Biochemist: What is the target, and where does the binder sit?

Structural biologist: It is a molybdenum cofactor carrier protein from Verrucomicrobiales, possibly one domain of it. The site combines an exposed strand edge with a largely hydrophobic surface beside it. Every structure and effect we discuss is a prediction, and none rests on a binding measurement.

Biochemist: The target sequence is: MKRLKVVGVMGCGHQGHEEFSLPLGRMLARLEVHLLTGGGSGVMQSVSEGFHSVAERPGLVLGILPGSHGNGSPVPPEGYPNKYVELVIRTHLPDRGEDGVSILSRNAINITTSDAVIILPGGSGTASEAKLAREFDKPVIGFGGGGSLLNINQAESLAEVEQFLRAAL

The starting design, a 65-residue minibinder, is: SLSEEELANAPLTEESFREFLKIIPEIIKDFLDLRAKRKKKFGPNAPPLVVDIVGGKFKMKVIPN

Predicted structure:
Amino acid sequence: MKRLKVVGVMGCGHQGHEEFSLPLGRMLARLEVHLLTGGGSGVMQSVSEGFHSVAERPGLVLGILPGSHGNGSPVPPEGYPNKYVELVIRTHLPDRGEDGVSILSRNAINITTSDAVIILPGGSGTASEAKLAREFDKPVIGFGGGGSLLNINQAESLAEVEQFLRAAL
Amino acid sequence: SLSEEELANAPLTEESFREFLKIIPEIIKDFLDLRAKRKKKFGPNAPPLVVDIVGGKFKMKVIPN
Repeated sequence: MKRLKVVGVMGCGHQGHEEFSLPLGRMLARLEVHLLTGGGSGVMQSVSEGFHSVAERPGLVLGILPGSHGNGSPVPPEGYPNKYVELVIRTHLPDRGEDGVSILSRNAINITTSDAVIILPGGSGTASEAKLAREFDKPVIGFGGGGSLLNINQAESLAEVEQFLRAAL
Repeated sequence: SLSEEELANAPLTEESFREFLKIIPEIIKDFLDLRAKRKKKFGPNAPPLVVDIVGGKFKMKVIPN
């Protein structure tokens, strides 16, 4: 069986930005791709909801979760996984490490697992993921203004996101 | 390359991290291969499949629902 490509979607953990995330999730679900998020709330949940809502989708909703801070336990923080994640990969790792860019972090795993990365609006955690995508030479694009302060190329429509994915994947 | 047991017990280094990342695509493929069987057994909204990848020892564990 052919390996499907993995599209990572990053964004705010507290707000869903559903104007962008729901239609993005639905569009991705029609492609031969898996959706990967950090498995939490906010954008991670709403893009997963959009993806999950499409019947007969080729790919899966994936989540690679951080552990609770501490002694190497893979028990996830409150709010993880959201209810739309189909394959839950629990790690013991912090979400971003000491400087937010540690290669020994859950975010580094999400980025390295992704074949392309889409950045939705978010805060410092999302900025860290965008920086990691650049460091690992992953194709990366912003949508809904995500990553614009980091000079990441911006898609102005879902059609432009899909065009980016066709070139990148 | 390291065996599964050796990966489960390996210290967390950049080298062991890269070996760990080789496992993730295999987990995803294995679950995709199981999706039709799980949908038949559990219905269209089968419970999630949970996999632990634990600590500075690359221990892979499947936790049934």

How do they meet?

Structural biologist: The binder's first strand pairs with the target backbone at E86, V88 and R90. Its second helix lies across the target's L60, L62, I103 and I109. This is our initial working design, the one a variant has to beat.

Biochemist: What happens with I28K and P48Y?

Structural biologist: That variant is expected to be a much weaker binder. Helical I28 originally rests on the target's H34 and L62, and loop residue P48 on target E86. The variant has no reliable pose, so its contacts are unknown. Burying lysine's charge could be costly, but either mutation may be responsible.

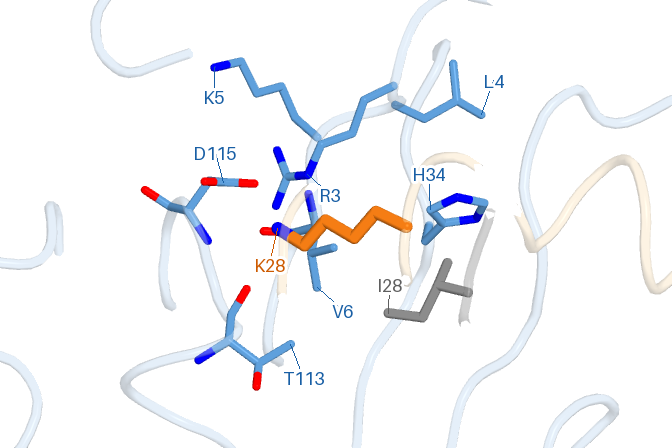
I28K, with the variant laid onto the earlier pose near target R3, V6, H34 and T113; the old side chain is gray, the new one orange and target residues blue. In every panel, a dashed line is a polar contact in that particular model; the text counts only contacts that most of the models share.

Biochemist: And F20W with I53V?

Structural biologist: The score is about level. On the helix, F20 touches target I109, while the larger tryptophan also reaches T91, H92 and L93. On the strand, valine keeps the backbone hydrogen bond to target R90 but loses isoleucine's contact with I89. Gains and losses may cancel, and neither mutation is kept.

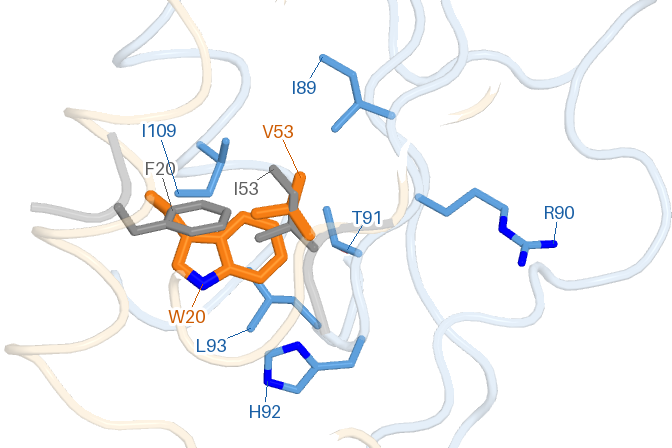
F20W and I53V beside target I89, R90, H92, L93 and I109.

Biochemist: What about F20I with L32I?

Structural biologist: It is expected to bind about as well, so the working design stays. I20 still meets target I109, suggesting that contact needs no ring. Further along the helix, I32 retains the target's H34 and L60 but lets go of L4.

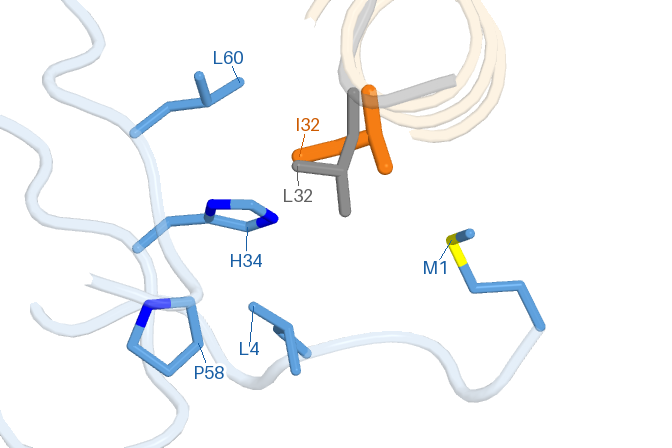
L32I near target L4, H34 and L60.

Biochemist: How do E14N and V50I fare?

Structural biologist: They leave the score essentially unchanged and are set aside. Helix position 14 touches target I103 with or without its charge. Strand position 50 lies against target V88 and R90 as either valine or isoleucine.

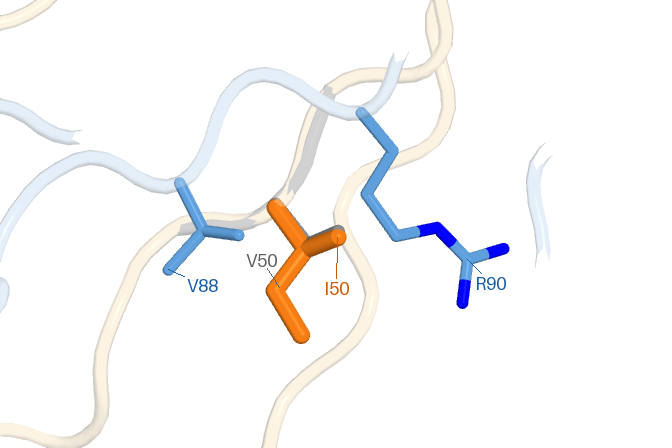
V50I with target V88 and R90.

Biochemist: And V50I alone?

Structural biologist: It too is comparable by the score, and is not adopted. Both side chains are beta-branched and suit a strand, and the extra carbon finds no partner beyond target V88 and R90.

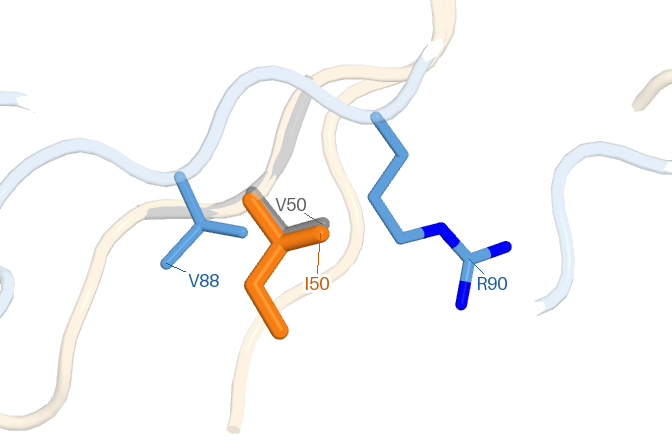
The single mutation V50I beside target V88 and R90.

Biochemist: What do P25L and V51W do?

Structural biologist: The variant is far inferior by the score, and no dependable pose emerges. Beforehand, helical P25 only grazes target R3, whereas V51 makes backbone hydrogen bonds with target V88 and R90. A bulky tryptophan might disrupt that pairing, although replacing the proline could also alter the helix.

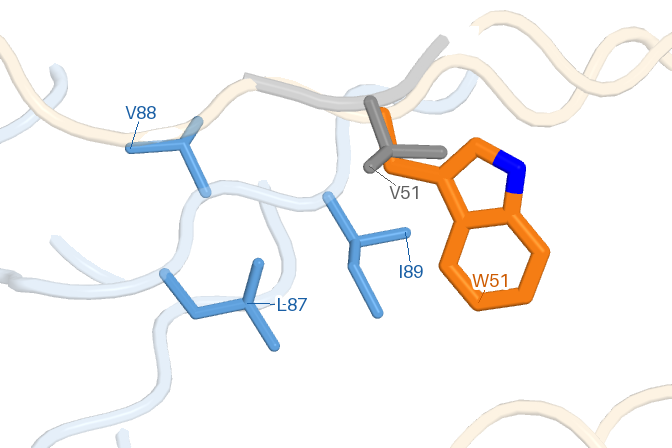
V51W near target L87, V88 and I89.

Biochemist: How about K29V with L49Y?

Structural biologist: Predicted binding is about the same, and both are dropped. Helix position 29 goes from brushing target M1 to resting on R3. On the strand, Y49 keeps leucine's backbone bond to target V88 but loses the bond to E86 and the contact with L87. The pose shifts, and new helix contacts with target A108 and T113 may compensate.

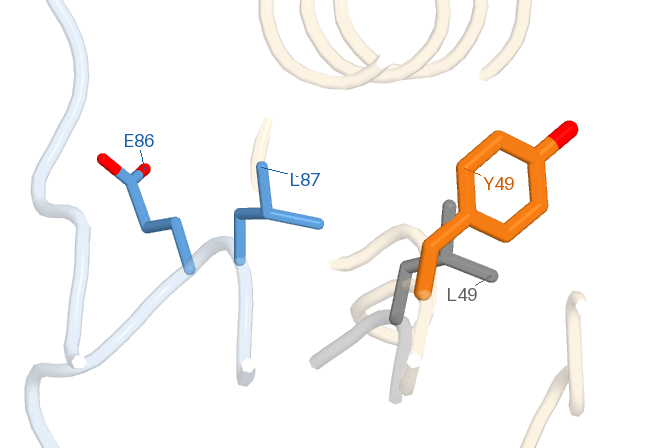
L49Y beside target E86 and L87.

Biochemist: What does G55M do?

Structural biologist: By the score it is roughly equal, so it is not taken up. Glycine, at the end of the strand, hardly reaches target H92. Methionine lies against that residue and makes a backbone hydrogen bond to it. Binder V54 also gains H92, but binder F20 loses target I109.

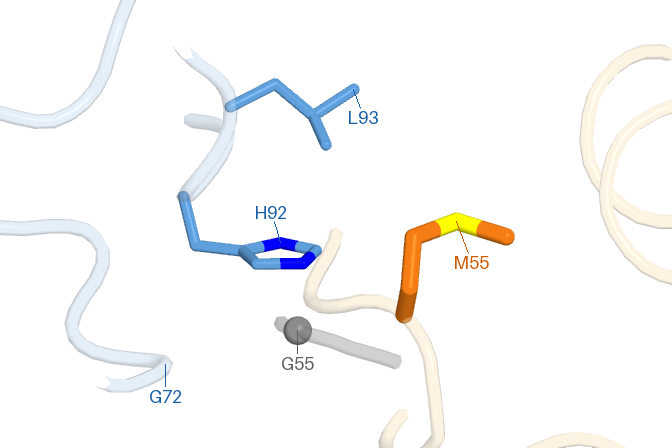
G55M near target G72, H92 and L93.

Biochemist: And two tyrosines, E14Y and F17Y?

Structural biologist: No real difference in binding is expected, and neither stays. Position 14 still touches target I103. F17 sits among target I103, L104, A108 and I109; tyrosine adds a hydrogen bond to the I103 backbone but loses A108, apparently an even trade.

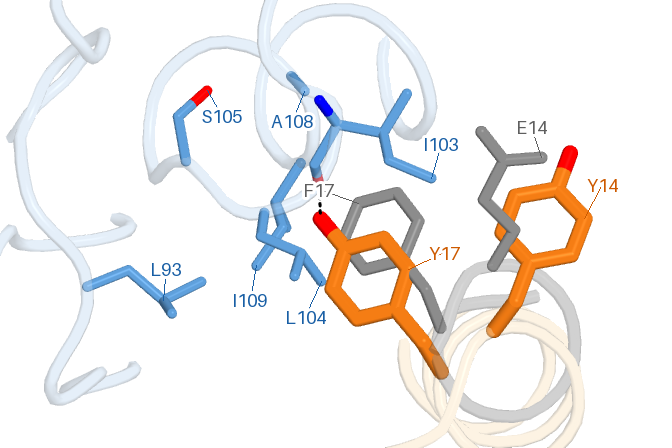
E14Y and F17Y among target I103, L104, A108 and I109.

Biochemist: What about I24L and I63Y?

Structural biologist: This variant scores about the same and is left behind. Helical I24 skims target I64, I89, I109 and T113, while leucine settles more firmly on I89 and T113. Position 63, on the binder's second strand, goes from no lasting contact to a glancing one with target R90.

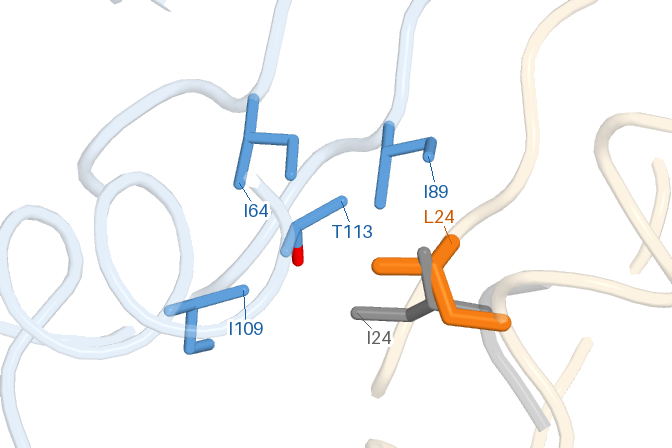
I24L amid target I64, I89, I109 and T113.

Biochemist: What comes of F31L with F58N?

Structural biologist: The variant is expected to be a stronger binder and becomes the working design. Helical F31 lies on target L60, E86 and L87, whereas leucine only brushes L87 and I89. Loop position 58 has no stable target contact either way. The pose shifts: binder R18 now touches target I103 and forms a salt bridge with E135, and binder L21 gains target A108, though some other helix contacts go. Removing the ring may let the helix reseat, but the two mutations' contributions cannot be separated.

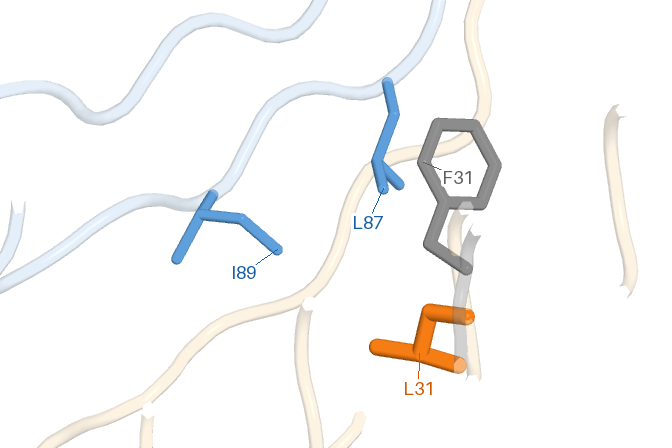
F31L near target L87 and I89, with the old binder laid onto the new pose.

Biochemist: And F20Y with V50I on that background?

Structural biologist: This variant is superior by the score, so both are carried forward. In this pose, neither residue at position 20 holds a contact with the target, and position 50 still meets target V88 and R90. The local contacts therefore don't explain the gain. Elsewhere, binder L31 settles on target L87, binder D33 forms a salt bridge with target R3, and binder R35 hydrogen-bonds to the target's E86 backbone, while binder K29 leaves target V6 and T113.

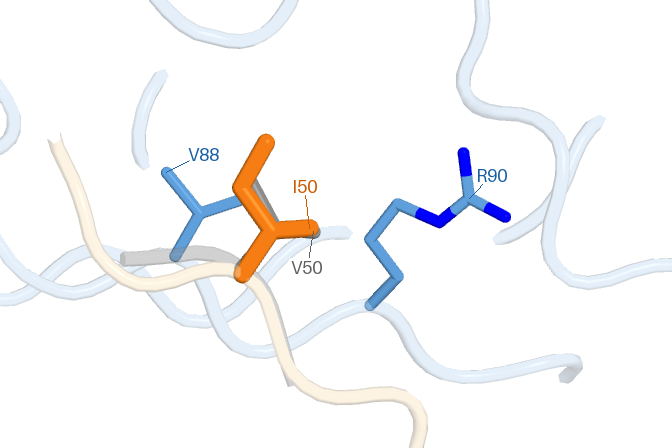
V50I against target V88 and R90.

Biochemist: What does the charge reversal K37E do?

Structural biologist: Expected binding hardly moves, and lysine stays. Neither side chain at this helix position engages the target consistently, which probably explains the tolerance. Binder V54 and M60 lose contact with target H92 at no evident cost.

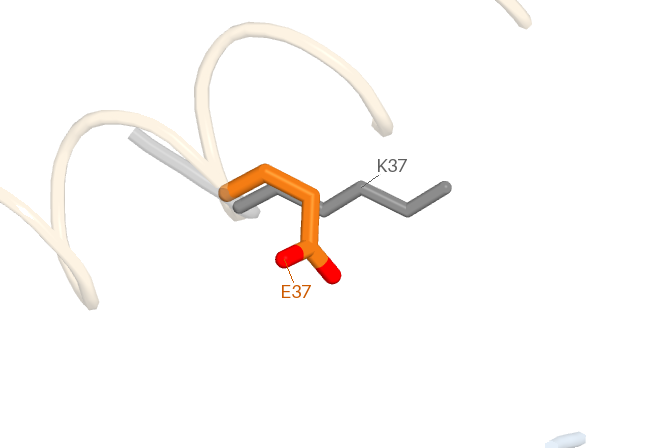
K37E, with no target residue close enough to be drawn.

Biochemist: And G55M in the present working design?

Structural biologist: Here it is expected to be a stronger binder, and it is kept. Glycine already makes a backbone hydrogen bond to target H92. Methionine preserves it and lays its flexible, nonpolar side chain on both H92 and L93, while binder F17 gains target A108. The earlier G55M variant lacks the L93 contact, so the changed pose plausibly lets methionine do more.

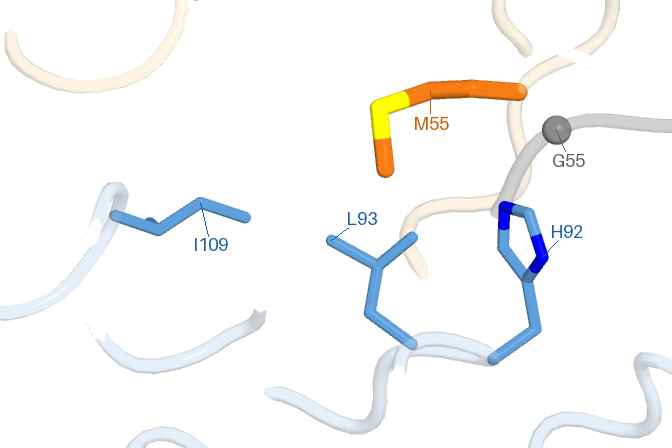
G55M with target H92, L93 and I109.

Biochemist: What about K37A?

Structural biologist: It is on a par by the score and is not retained. Alanine, like lysine, has no persistent target partner, so the charge here seems to matter little.

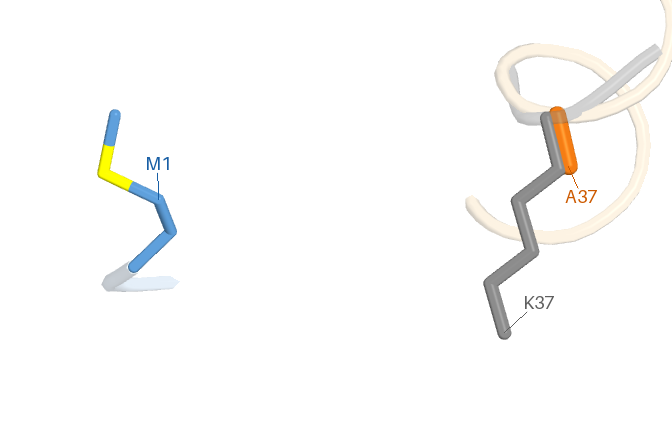
K37A near target M1.

Biochemist: And L32I by itself?

Structural biologist: Similar binding is expected, so leucine remains. L32 covers target H34, L60, L62 and L87, and isoleucine keeps all but L60. The helix loses a few other contacts, but this patch seems to accept either hydrophobic shape.

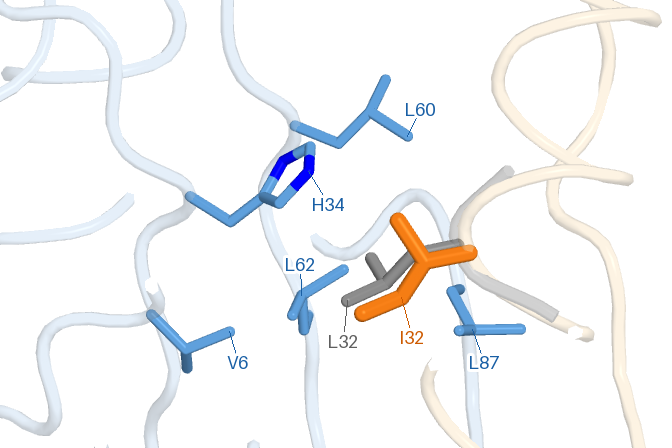
L32I among target H34, L60, L62 and L87.

Biochemist: How does L32E with M55L turn out?

Structural biologist: A much weaker binder is expected. Glutamate abandons the target's L60, L62 and L87, touching R3 and hydrogen-bonding to H34 and the L4 backbone instead. L55 trades target H92 and L93 for I89, T91 and a backbone bond with R90. The pose moves, and binder R18 loses its salt bridge with target E135. A charge probably suits the hydrophobic patch poorly, but either mutation could drive the decline. Both are discarded.

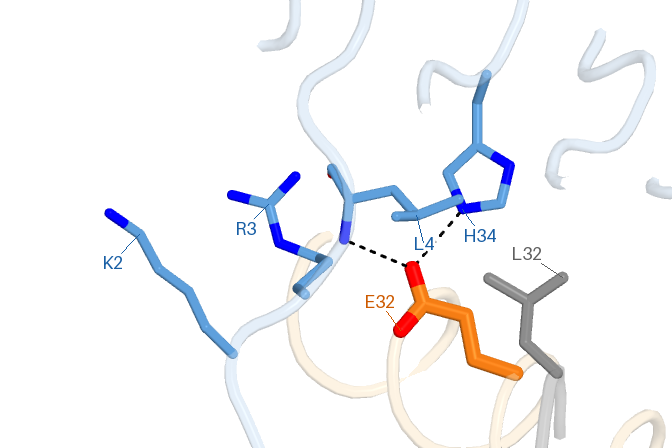
L32E near target R3, L4 and H34, with the old binder laid onto the new pose.

Biochemist: And E4R with I28G?

Structural biologist: By the score this variant is greatly inferior, and it is dropped. In the first helix, E4 merely grazes target N71, and arginine finds no regular partner. I28 nestles among target L62, I64, I89 and T113, whereas glycine scarcely touches L87. The binder's R18 also loses its bridge to target E135. Glycine leaves a gap and tends to destabilize helices, making it the likelier cause, though it is not tested alone.

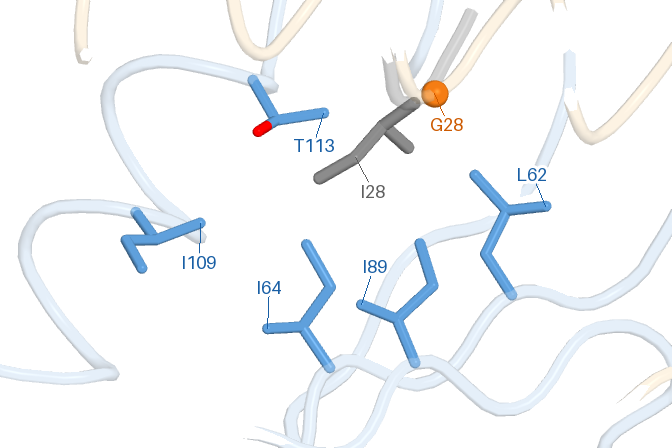
I28G amid target L62, I64, I89 and T113.

Biochemist: Which design is best overall?

Structural biologist: The one carrying F20Y, F31L, V50I, G55M and F58N. It is far superior to the start by the score, and its interface is predicted with confidence.

Its sequence is: SLSEEELANAPLTEESFREYLKIIPEIIKDLLDLRAKRKKKFGPNAPPLIVDIVMGKNKMKVIPN

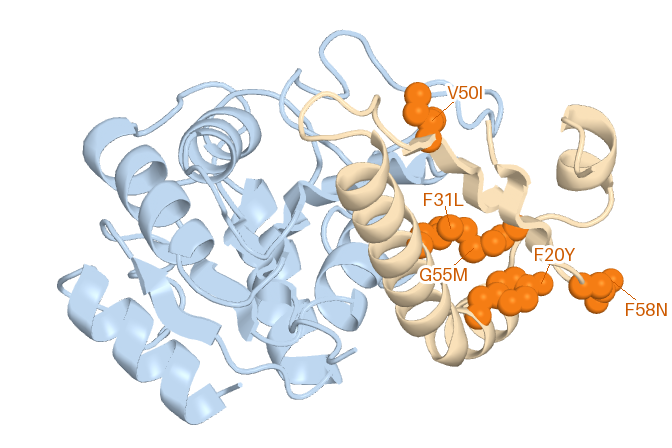
The whole final complex, with the target pale blue, the binder pale orange and side chains that differ from the start as orange spheres.

Biochemist: So what does this target want from a binder?

Structural biologist: The predictions favor a paired strand beside a hydrophobic helix face. Binder L49, V51 and I53 supply backbone hydrogen bonds along target E86, V88 and R90, and binder D52 forms a salt bridge with R90. Methionine at 55 helps in the pose where it covers both target H92 and L93.

On the helix, they favor nonpolar side chains at F17 and L21 for the target's I103, A108 and I109, isoleucine at 28 for L62, I64 and I89, and leucine or isoleucine at 32 for H34, L62 and L87. Leucine at 31 accompanies the preferred pose. Charges fit around the rim, with binder R18 facing target E135 and binder E26, D30 and D33 facing target R3. Positions 14, 20 and 37 tolerate variety.

The predictions argue against lysine or glycine at 28, glutamate at 32 and tryptophan at 51, with the caution that each appears only alongside another mutation.